Mutations in a minibinder directed at ketosteroid isomerase

A histidine sits at the end of a strand in ketosteroid isomerase from Neoroseomonas, just before a proline and an aspartate that begin a loop. A helical minibinder of 75 residues was modelled against the surface around it. All the structures described here, and every gain, loss or lack of change in binding, were computed rather than measured.

Target sequence: MTNLPIPDADAATKAEIIDWLERFFACVREVDFKSAYPFWHDDIVIFGTFQELVRSRQAWTDTQWSNVWPRTKDFTLDAANTEVLASGDGSMAVAILPWTSTGFHPDGSEFPRPGRATIVLQKQPDGRWLGVHSHMSLGRGVPQDSHGNRPIKAR

Starting binder sequence: MKTREEVEKVVKQIFSDGLEKARNNGYSQFYSTKDDAAENVLQSAYYYIEFNGFDYDEFEYLFDDFEEEYYKIAQ

Predicted complex (target, then binder):
């Protein structure tokens, strides 16, 4: 008996998902909640980098985004090490990726703040990809707390 | 290259900020429990010490002091 192969996304789908990730990560780097918000389903259920299960996009924004994005910088996708899986009909994708960022100690000195993510996406009738689940974690031993104070981007 | 005294100053600041947050109920819905919030403060201090090339043992008394005070506040 032979296992089915890993359902890797085809090159076109992988390129779409990498583009989605790069655009979302740019919103994180800009601390641009308004632009980031429509990337995600309003009823999303997620694990942030520290919290237990968070329900709703609004709760995720109020807790994780507001407490992390302004306090860090340079949230960056490791695209070369990103894996993308897709369902047989191409309607769902799973992105599995390492990322990096920069944290700040209270004295303003910087430290590497790497992590990893699994993101589940659903293709909408209009062809957009929408995030429907996110699970992120920091690298082992990397502190959750960071002391940056970057402004949230105005409308 | 930071001195031990410079590192100690920052460690004291990390713990002072953690205690202030506890007094203002700052560990609420962002951290699931008071234990998780304390662990994050301790981890931040520990990481800073190691990142600057020092040994936790040199600063252990500050961690003990923080824990004692934190759990008086975060009842």
């Amino acid at each position: 008996m032979t296992n089915l192969p890993i359902p890797d996304a085809d090159a076109a789908t992988k390129a779409e998902i990498i583009d989605w990730l790069e655009r979302f990560f740019a919103c994180v780097r800009e601390v641009d909640f308004k632009s980031a918000y429509p990337f995600w389903h309003d009823d999303i259920v997620i694990f942030g980098t520290f919290q237990e299960l968070v329900r709703s996009r609004q709760a995720w924004t109020d807790t994780q985004w507001s407490n992390v994005w302004p306090r860090t910088k340079d949230f960056t996708l490791d695209a070369a090490n990103t894996e993308v899986l897709a369902s047989g009909d191409g309607s769902m994708a799973v992105a599995i990726l390492p990322w990096t960022s920069t944290g700040f100690h209270p004295d303003g000195s910087e430290f590497p703040r790497p992590g990893r993510a699994t993101i589940v996406l659903q293709k909408q009738p209009d062809g957009r990809w929408l995030g429907v689940h996110s699970h992120m974690s920091l690298g082992r031993g990397v502190p959750q707390d960071s002391h940056g104070n970057r402004p949230i981007k105005a409308r | 290259m930071k001195t031990r005294e410079e590192v100690e100053k920052v460690v004291k600041q990390i713990f002072s900020d953690g205690l202030e947050k506890a007094r203002n109920n700052g560990y609420s819905q962002f951290y699931s429990t008071k234990d998780d919030a304390a662990e994050n403060v301790l981890q931040s201090a520990y990481y800073y010490i190691e990142f600057n090339g020092f040994d936790y043992d040199e600063f252990e008394y500050l961690f003990d002091d923080f824990e004692e005070e934190y759990y008086k506040i975060a009842q």

In the starting model, the binder's third helix laid Tyr47, Tyr48 and Phe51 over target His105, Phe111 and Pro143, while its first helix covered the Pro106–Asp107 loop. Binder Phe30 and Tyr31 reached a second patch around target Phe50. Each design was made from, and compared with, the best design so far.

The first design combined F30P, Y31W and Y48M, and predicted binding fell steeply. Binder Phe30 had rested against target Gln51, Thr63, Asn67 and Gln144, while Tyr31 and Tyr48 had hydrogen-bonded to target Asp145 and Asp107, respectively. The variant could not be placed reliably. Proline may have distorted the second helix, but the three effects could not be separated.

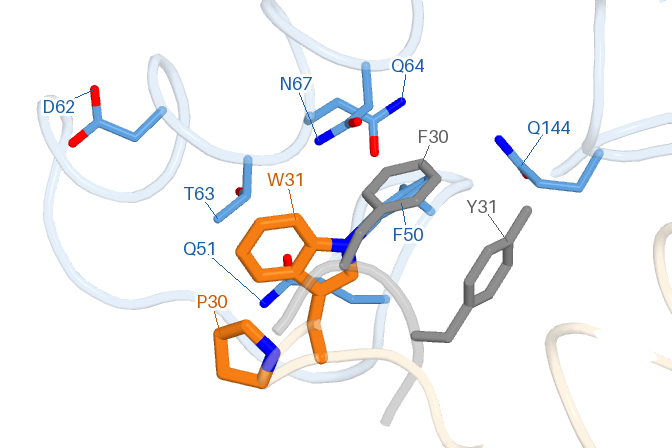
Y31W and F30P near target Phe50, Gln51 and Asn67, with old side chains in gray, new ones in orange and target residues in blue. The close-ups each come from a single predicted structure, whose polar contacts are dashed; the text goes by what most predictions agree on, which may be fewer bonds.

Y48H alone was predicted to reduce affinity, and left the binder's position uncertain. Tyr48 had lain against target His105 and hydrogen-bonded to Asp107. Histidine is shorter, and probably could not do both.

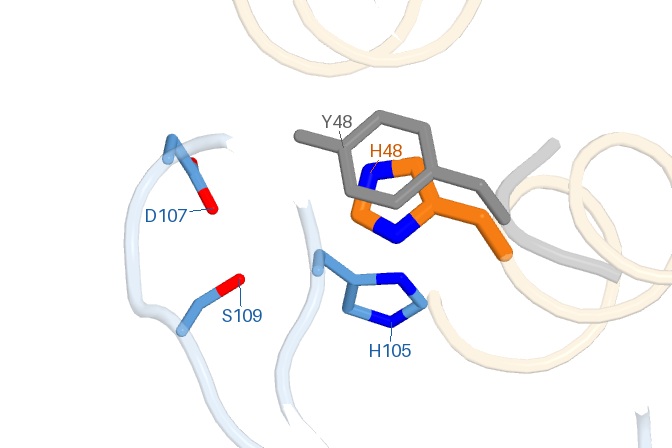
Y48H beside target His105, Asp107 and Ser109.

For V10G, the computed verdict was also weaker binding. Binder Val10 had touched target Pro106 and Asp107, and no dependable arrangement emerged without it. Glycine removes that nonpolar surface and favors helices poorly, and either effect could have contributed.

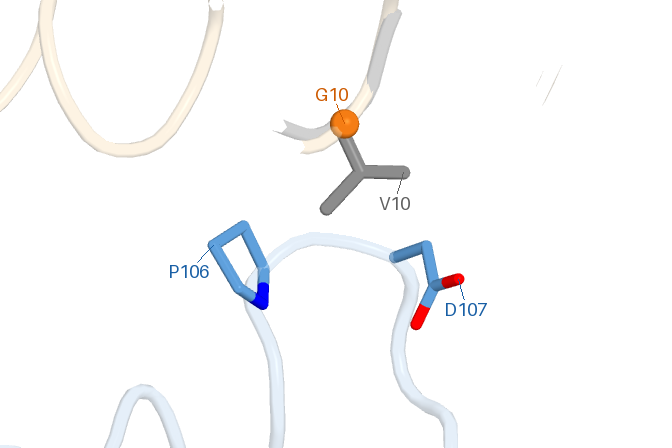
V10G near target Pro106 and Asp107, with the variant laid onto the earlier design's pose.

K2Y, S32T and F51Y together moved predicted binding downward. Binder Lys2 had formed a salt bridge with target Asp107, Ser32 had grazed Glu52, and Phe51 had leaned on Phe111. Tyrosine cannot replace the lysine's charge, although the unresolved complex did not show which mutation mattered.

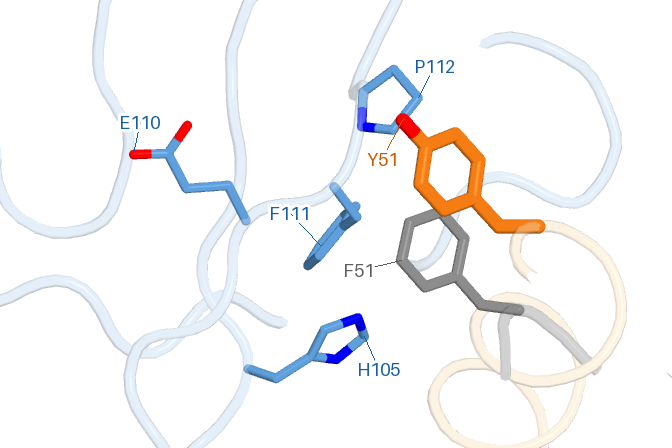
F51Y beside target His105, Glu110 and Phe111.

The combination of I14D, Q43E and F51R was expected to reduce affinity greatly. It put charges where the binder had met the rings of target Pro106, Pro143 and Phe111, respectively, and yielded no trustworthy placement. Burying a carboxylate against proline is costly, which is one possible explanation.

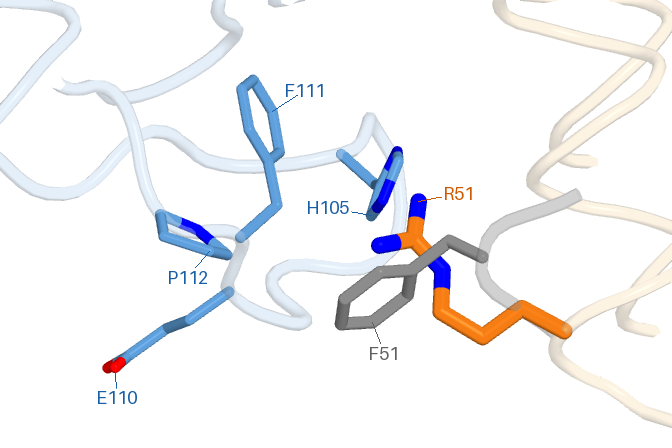
F51R beside target His105, Glu110 and Phe111.

With R4K, Q29A and F51A, modelled binding held about steady. Binder position 4 made no lasting contact in either form, and Ala29 gained a backbone hydrogen bond to target Gln51, which the glutamine had only brushed. Ala51 lost the contact with target Phe111. The binder's phenylalanine thus seemed dispensable, unless the new bond had compensated.

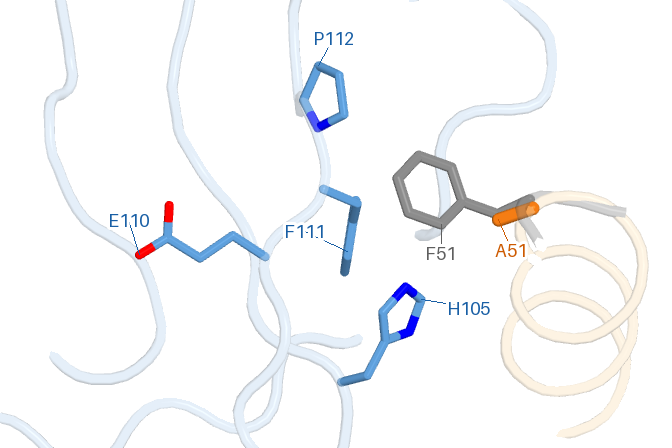
F51A beside target His105, Glu110 and Phe111.

Y31W on its own left predicted binding essentially unchanged. Tryptophan kept the contact with target Phe50 and exchanged the hydrogen bond to Asp145 for packing against Gln144, while binder Ser32 settled against target Glu52. This tolerance suggested that the first design had suffered mainly from F30P or Y48M.

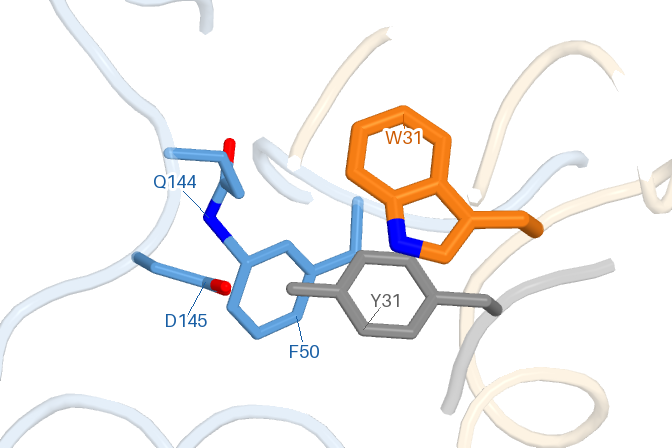
Y31W among target Phe50, Gln144 and Asp145.

F30Y, N40D and F51M were, as a set, roughly neutral for computed affinity. Tyr30 met target Phe50 and Asn67 but gave up Gln51, Thr63 and Gln144. Asp40 stayed against target Gln144 and added hydrogen bonds to the backbone there and at Asp145, and Met51 turned from Phe111 to His105. Elsewhere, gains such as a salt bridge from binder Lys21 to target Asp145 appeared to offset the loss of Tyr31's hydrogen bond and of Tyr47's contact with His105.

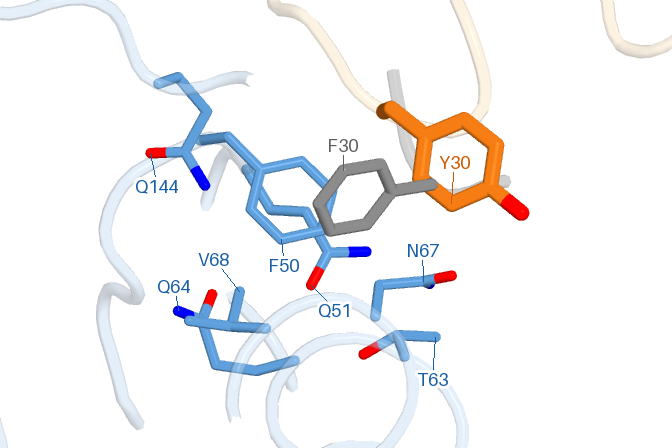
F30Y near target Phe50, Gln51, Thr63 and Asn67.

The verdict on F30A, N40D and F51W was a decline in predicted binding, with no clear docking position. Because N40D had just been tolerated, suspicion fell on the other mutations. Alanine could not fill the space beside target Thr63 and Asn67, and tryptophan may have been too bulky beside Phe111.

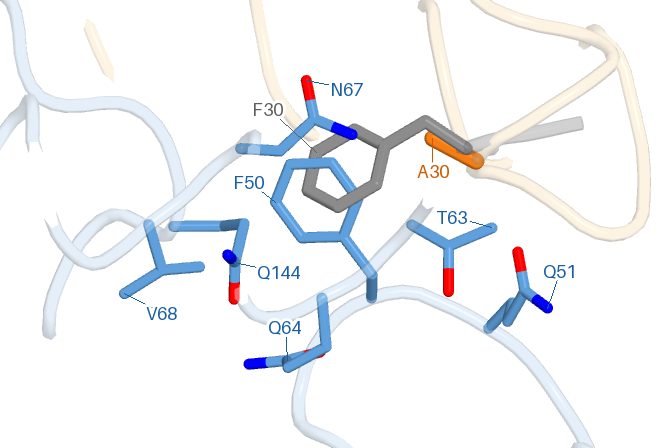
F30A near target Phe50, Gln51, Thr63 and Asn67.

F51K sent predicted binding sharply upward. In place of the ring contact with target Phe111, the lysine hydrogen-bonded to the backbone of Glu110. Binder Gln13 also came to rest on target Pro106, and Tyr31 on Gln144. A strand's exposed carbonyl suits an amine on a long, flexible chain, which may explain why lysine achieved what the designs carrying alanine or methionine had not. This became the best design so far, and F51K was carried forward.

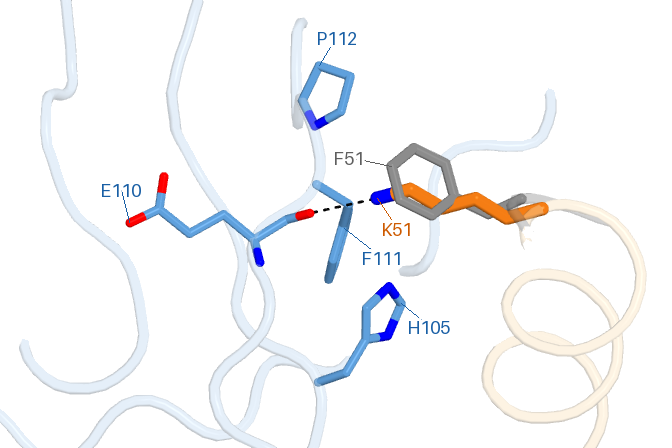
F51K beside target His105, Glu110 and Phe111.

Y47F was computed to reduce affinity severely. The ring still lay against target His105, Phe111 and Pro143, and the only contact lost was between binder Phe30 and target Phe50. The hydroxyl appeared to matter, but the contacts did not explain why.

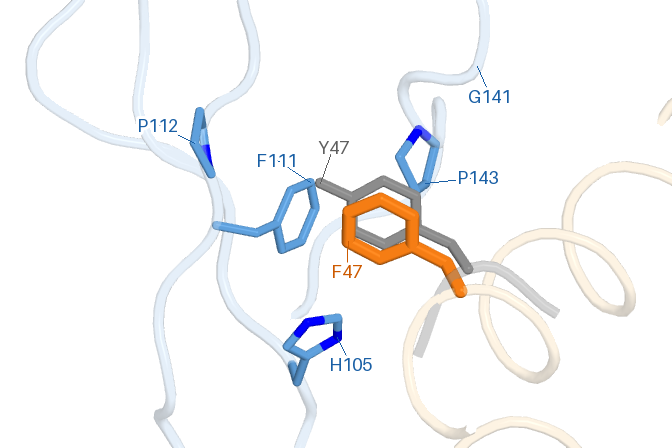
Y47F among target His105, Phe111 and Pro143.

With S32Y, S44R and K51L, expected binding was much poorer and the complex ill-defined. Leucine could not keep the lysine's hydrogen bond to target Glu110. The binder's two serines, which had only skimmed target Glu52 and the Pro143–Asp145 loop, gave way to large side chains that may have added crowding.

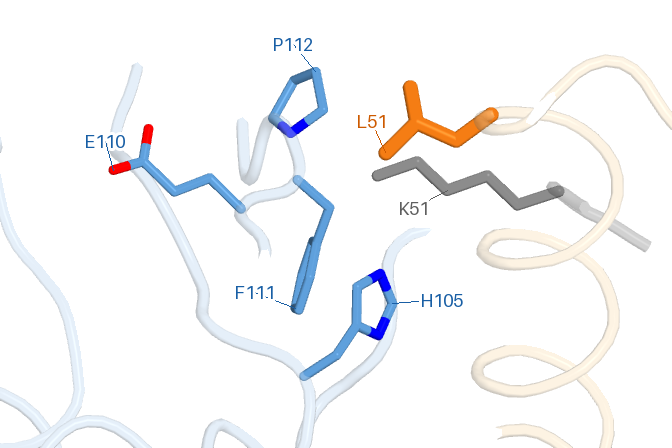
K51L beside target His105, Glu110 and Phe111.

D17L, S32I and Q43G together raised predicted binding. Binder Asp17 had been at the fringe of target His147, whereas Leu17 lay against Pro106. Ile32 exchanged the serine's faint contact with target Glu52 for packing against Phe50, and Gly43 gave up a marginal contact with Gly141. Binder Phe30 ceased to pack against target Phe50 and Gln51, and Asp36 also left Phe50. Covering nonpolar rings with aliphatic side chains plausibly drove the gain, although no mutation was tested alone. All three were retained in the new best design so far.

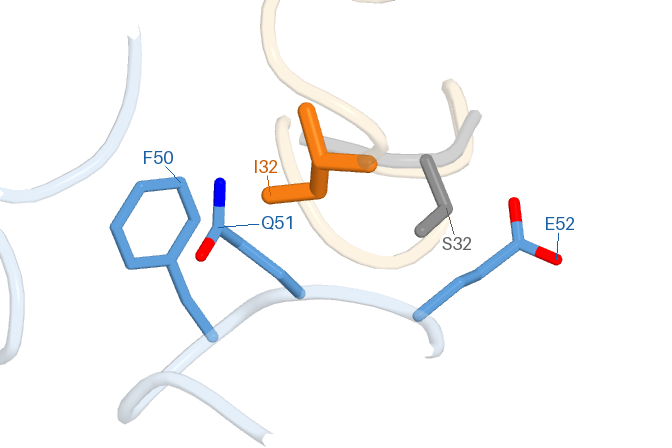
S32I near target Phe50, Gln51 and Glu52.

The variant carrying K2F, V10S and K21W was predicted to lose much of its affinity and could not be positioned with confidence. Binder Lys2 and Val10 had both engaged target Asp107, through charge and packing respectively. Removing Lys21 from beside the similarly charged target Arg71 might have relieved some repulsion, but did not rescue the combination.

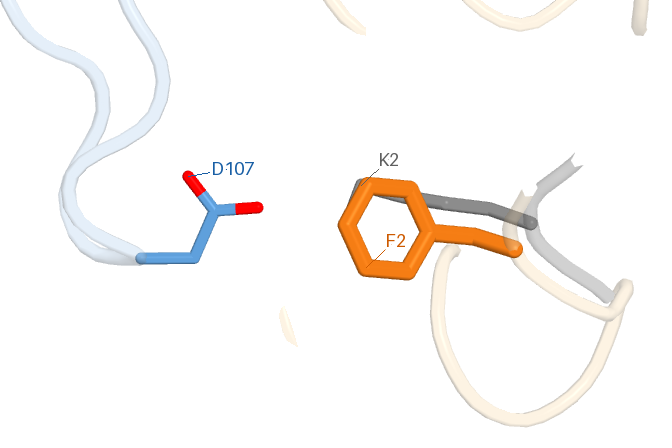
K2F near target Asp107, with the variant laid onto the earlier design's pose.

For S44V, the modelled result was a large loss of binding, with no settled orientation. Binder Ser44 had made only light contact with target Pro143 and Asp145. A branched, nonpolar side chain may not fit so near that loop, suggesting that a light contact need not mean spare room.

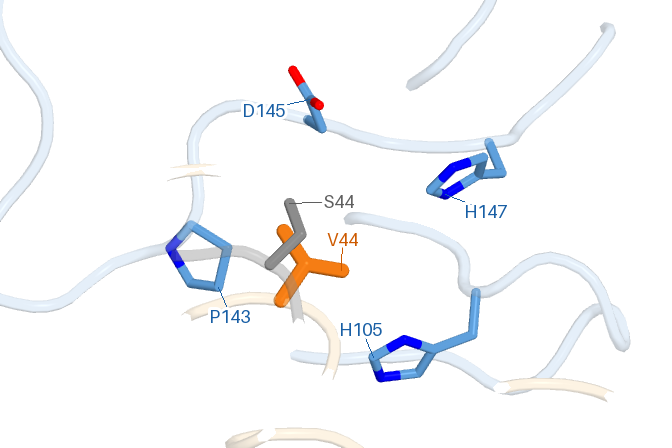
S44V near target Pro143, Asp145 and His147.

L17K, Q29L and V41Y drove predicted binding far downward. Lysine replaced the leucine covering target Pro106, while binder positions 29 and 41 had been only marginally in touch with target Thr63 and Asp145. Lost nonpolar cover or added bulk could have been responsible, but the model was too uncertain to say.

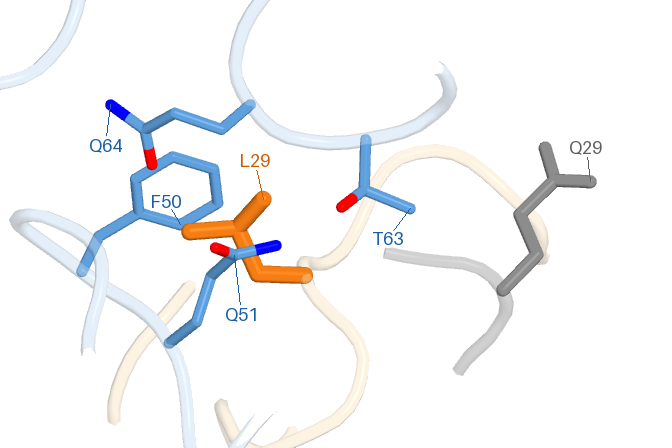
Q29L near target Gln51 and Thr63, with the variant laid onto the earlier design's pose.

D36E made little difference to computed affinity and was not kept. Binder Asp36 had no persistent partner, and the longer glutamate approached the like charge of target Glu52. Solvent may have screened the repulsion.

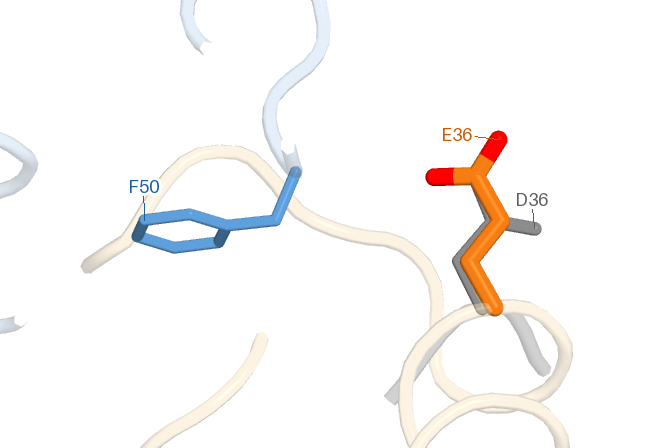
D36E near target Phe50.

The verdict on K51Y was weaker predicted binding. In the best design so far, binder Lys51 lay along target His105 and hydrogen-bonded both to it and to the Glu110 backbone. Tyrosine scarcely reached either, supporting the inference that this position benefited from a flexible donor more than from a ring.

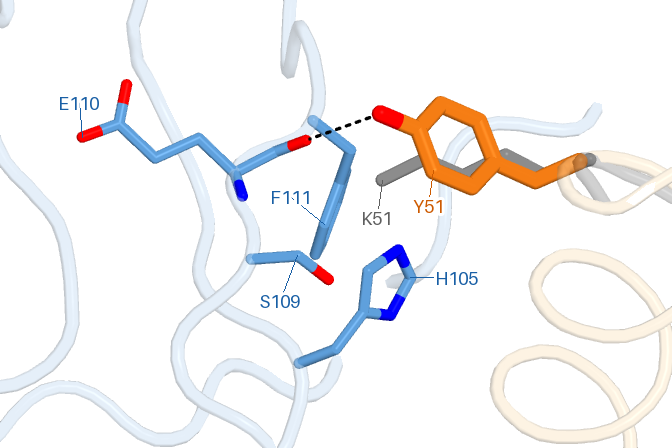
K51Y beside target His105, Glu110 and Phe111.

With K2E, Q13P and Y31F, predicted binding dropped substantially. Glu2 lost the salt bridge to target Asp107, and Pro13 kept the glutamine's contact with Pro106 but may have bent the first helix. Binder Tyr31 had by now come to lie against target Val54, Ala59 and Thr63, with a backbone-to-backbone hydrogen bond to Glu52, whereas Phe31 merely grazed Glu52. Binder Leu17 also parted from target Pro106, and Tyr48 from Asp107. A new salt bridge between binder Lys21 and target Asp145 did not compensate.

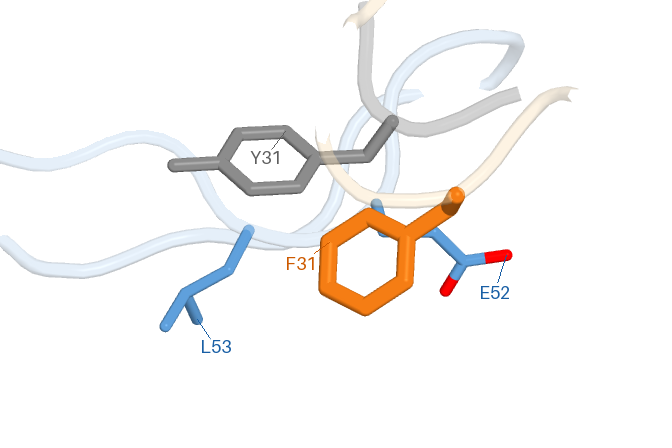
Y31F near target Glu52 and Leu53, with the old binder laid onto the new pose.

The best design overall carried D17L, S32I, Q43G and F51K. It was predicted to bind far better than the starting design, and its interface was modelled with confidence.

Final binder sequence: MKTREEVEKVVKQIFSLGLEKARNNGYSQFYITKDDAAENVLGSAYYYIEKNGFDYDEFEYLFDDFEEEYYKIAQ

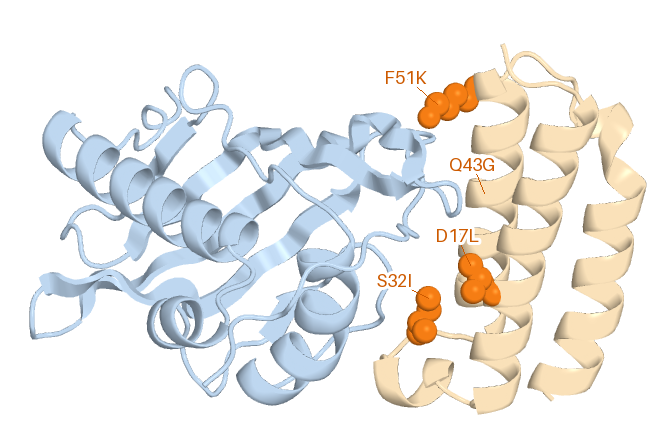
The final complex, with the target in pale blue, the binder in pale orange and the side chains that differ from the start as orange spheres.

The predictions favored a binder that surrounded target His105 with Tyr47, Tyr48 and Lys51. Single mutations supported tyrosine over phenylalanine at 47, tyrosine over histidine at 48, where it bonded to target Asp107, and lysine over phenylalanine or tyrosine at 51, where it reached the Glu110 backbone. Along the target's Pro106–Asp107 loop, they favored valine over glycine at binder position 10 and, on evidence from combined mutations, nonpolar residues at 14 and 17 and a positive charge at 2. At the second patch, the preferred arrangement had an aromatic residue at 30 against target Thr63 and Asn67, tyrosine at 31, and isoleucine at 32 against target Phe50. Position 44 fared better with its small, polar serine than with valine. The models argued against removing the partners of target Asp107, placing charges against Pro106, introducing proline into the helices, or adding bulk beside the Pro143–Asp145 loop.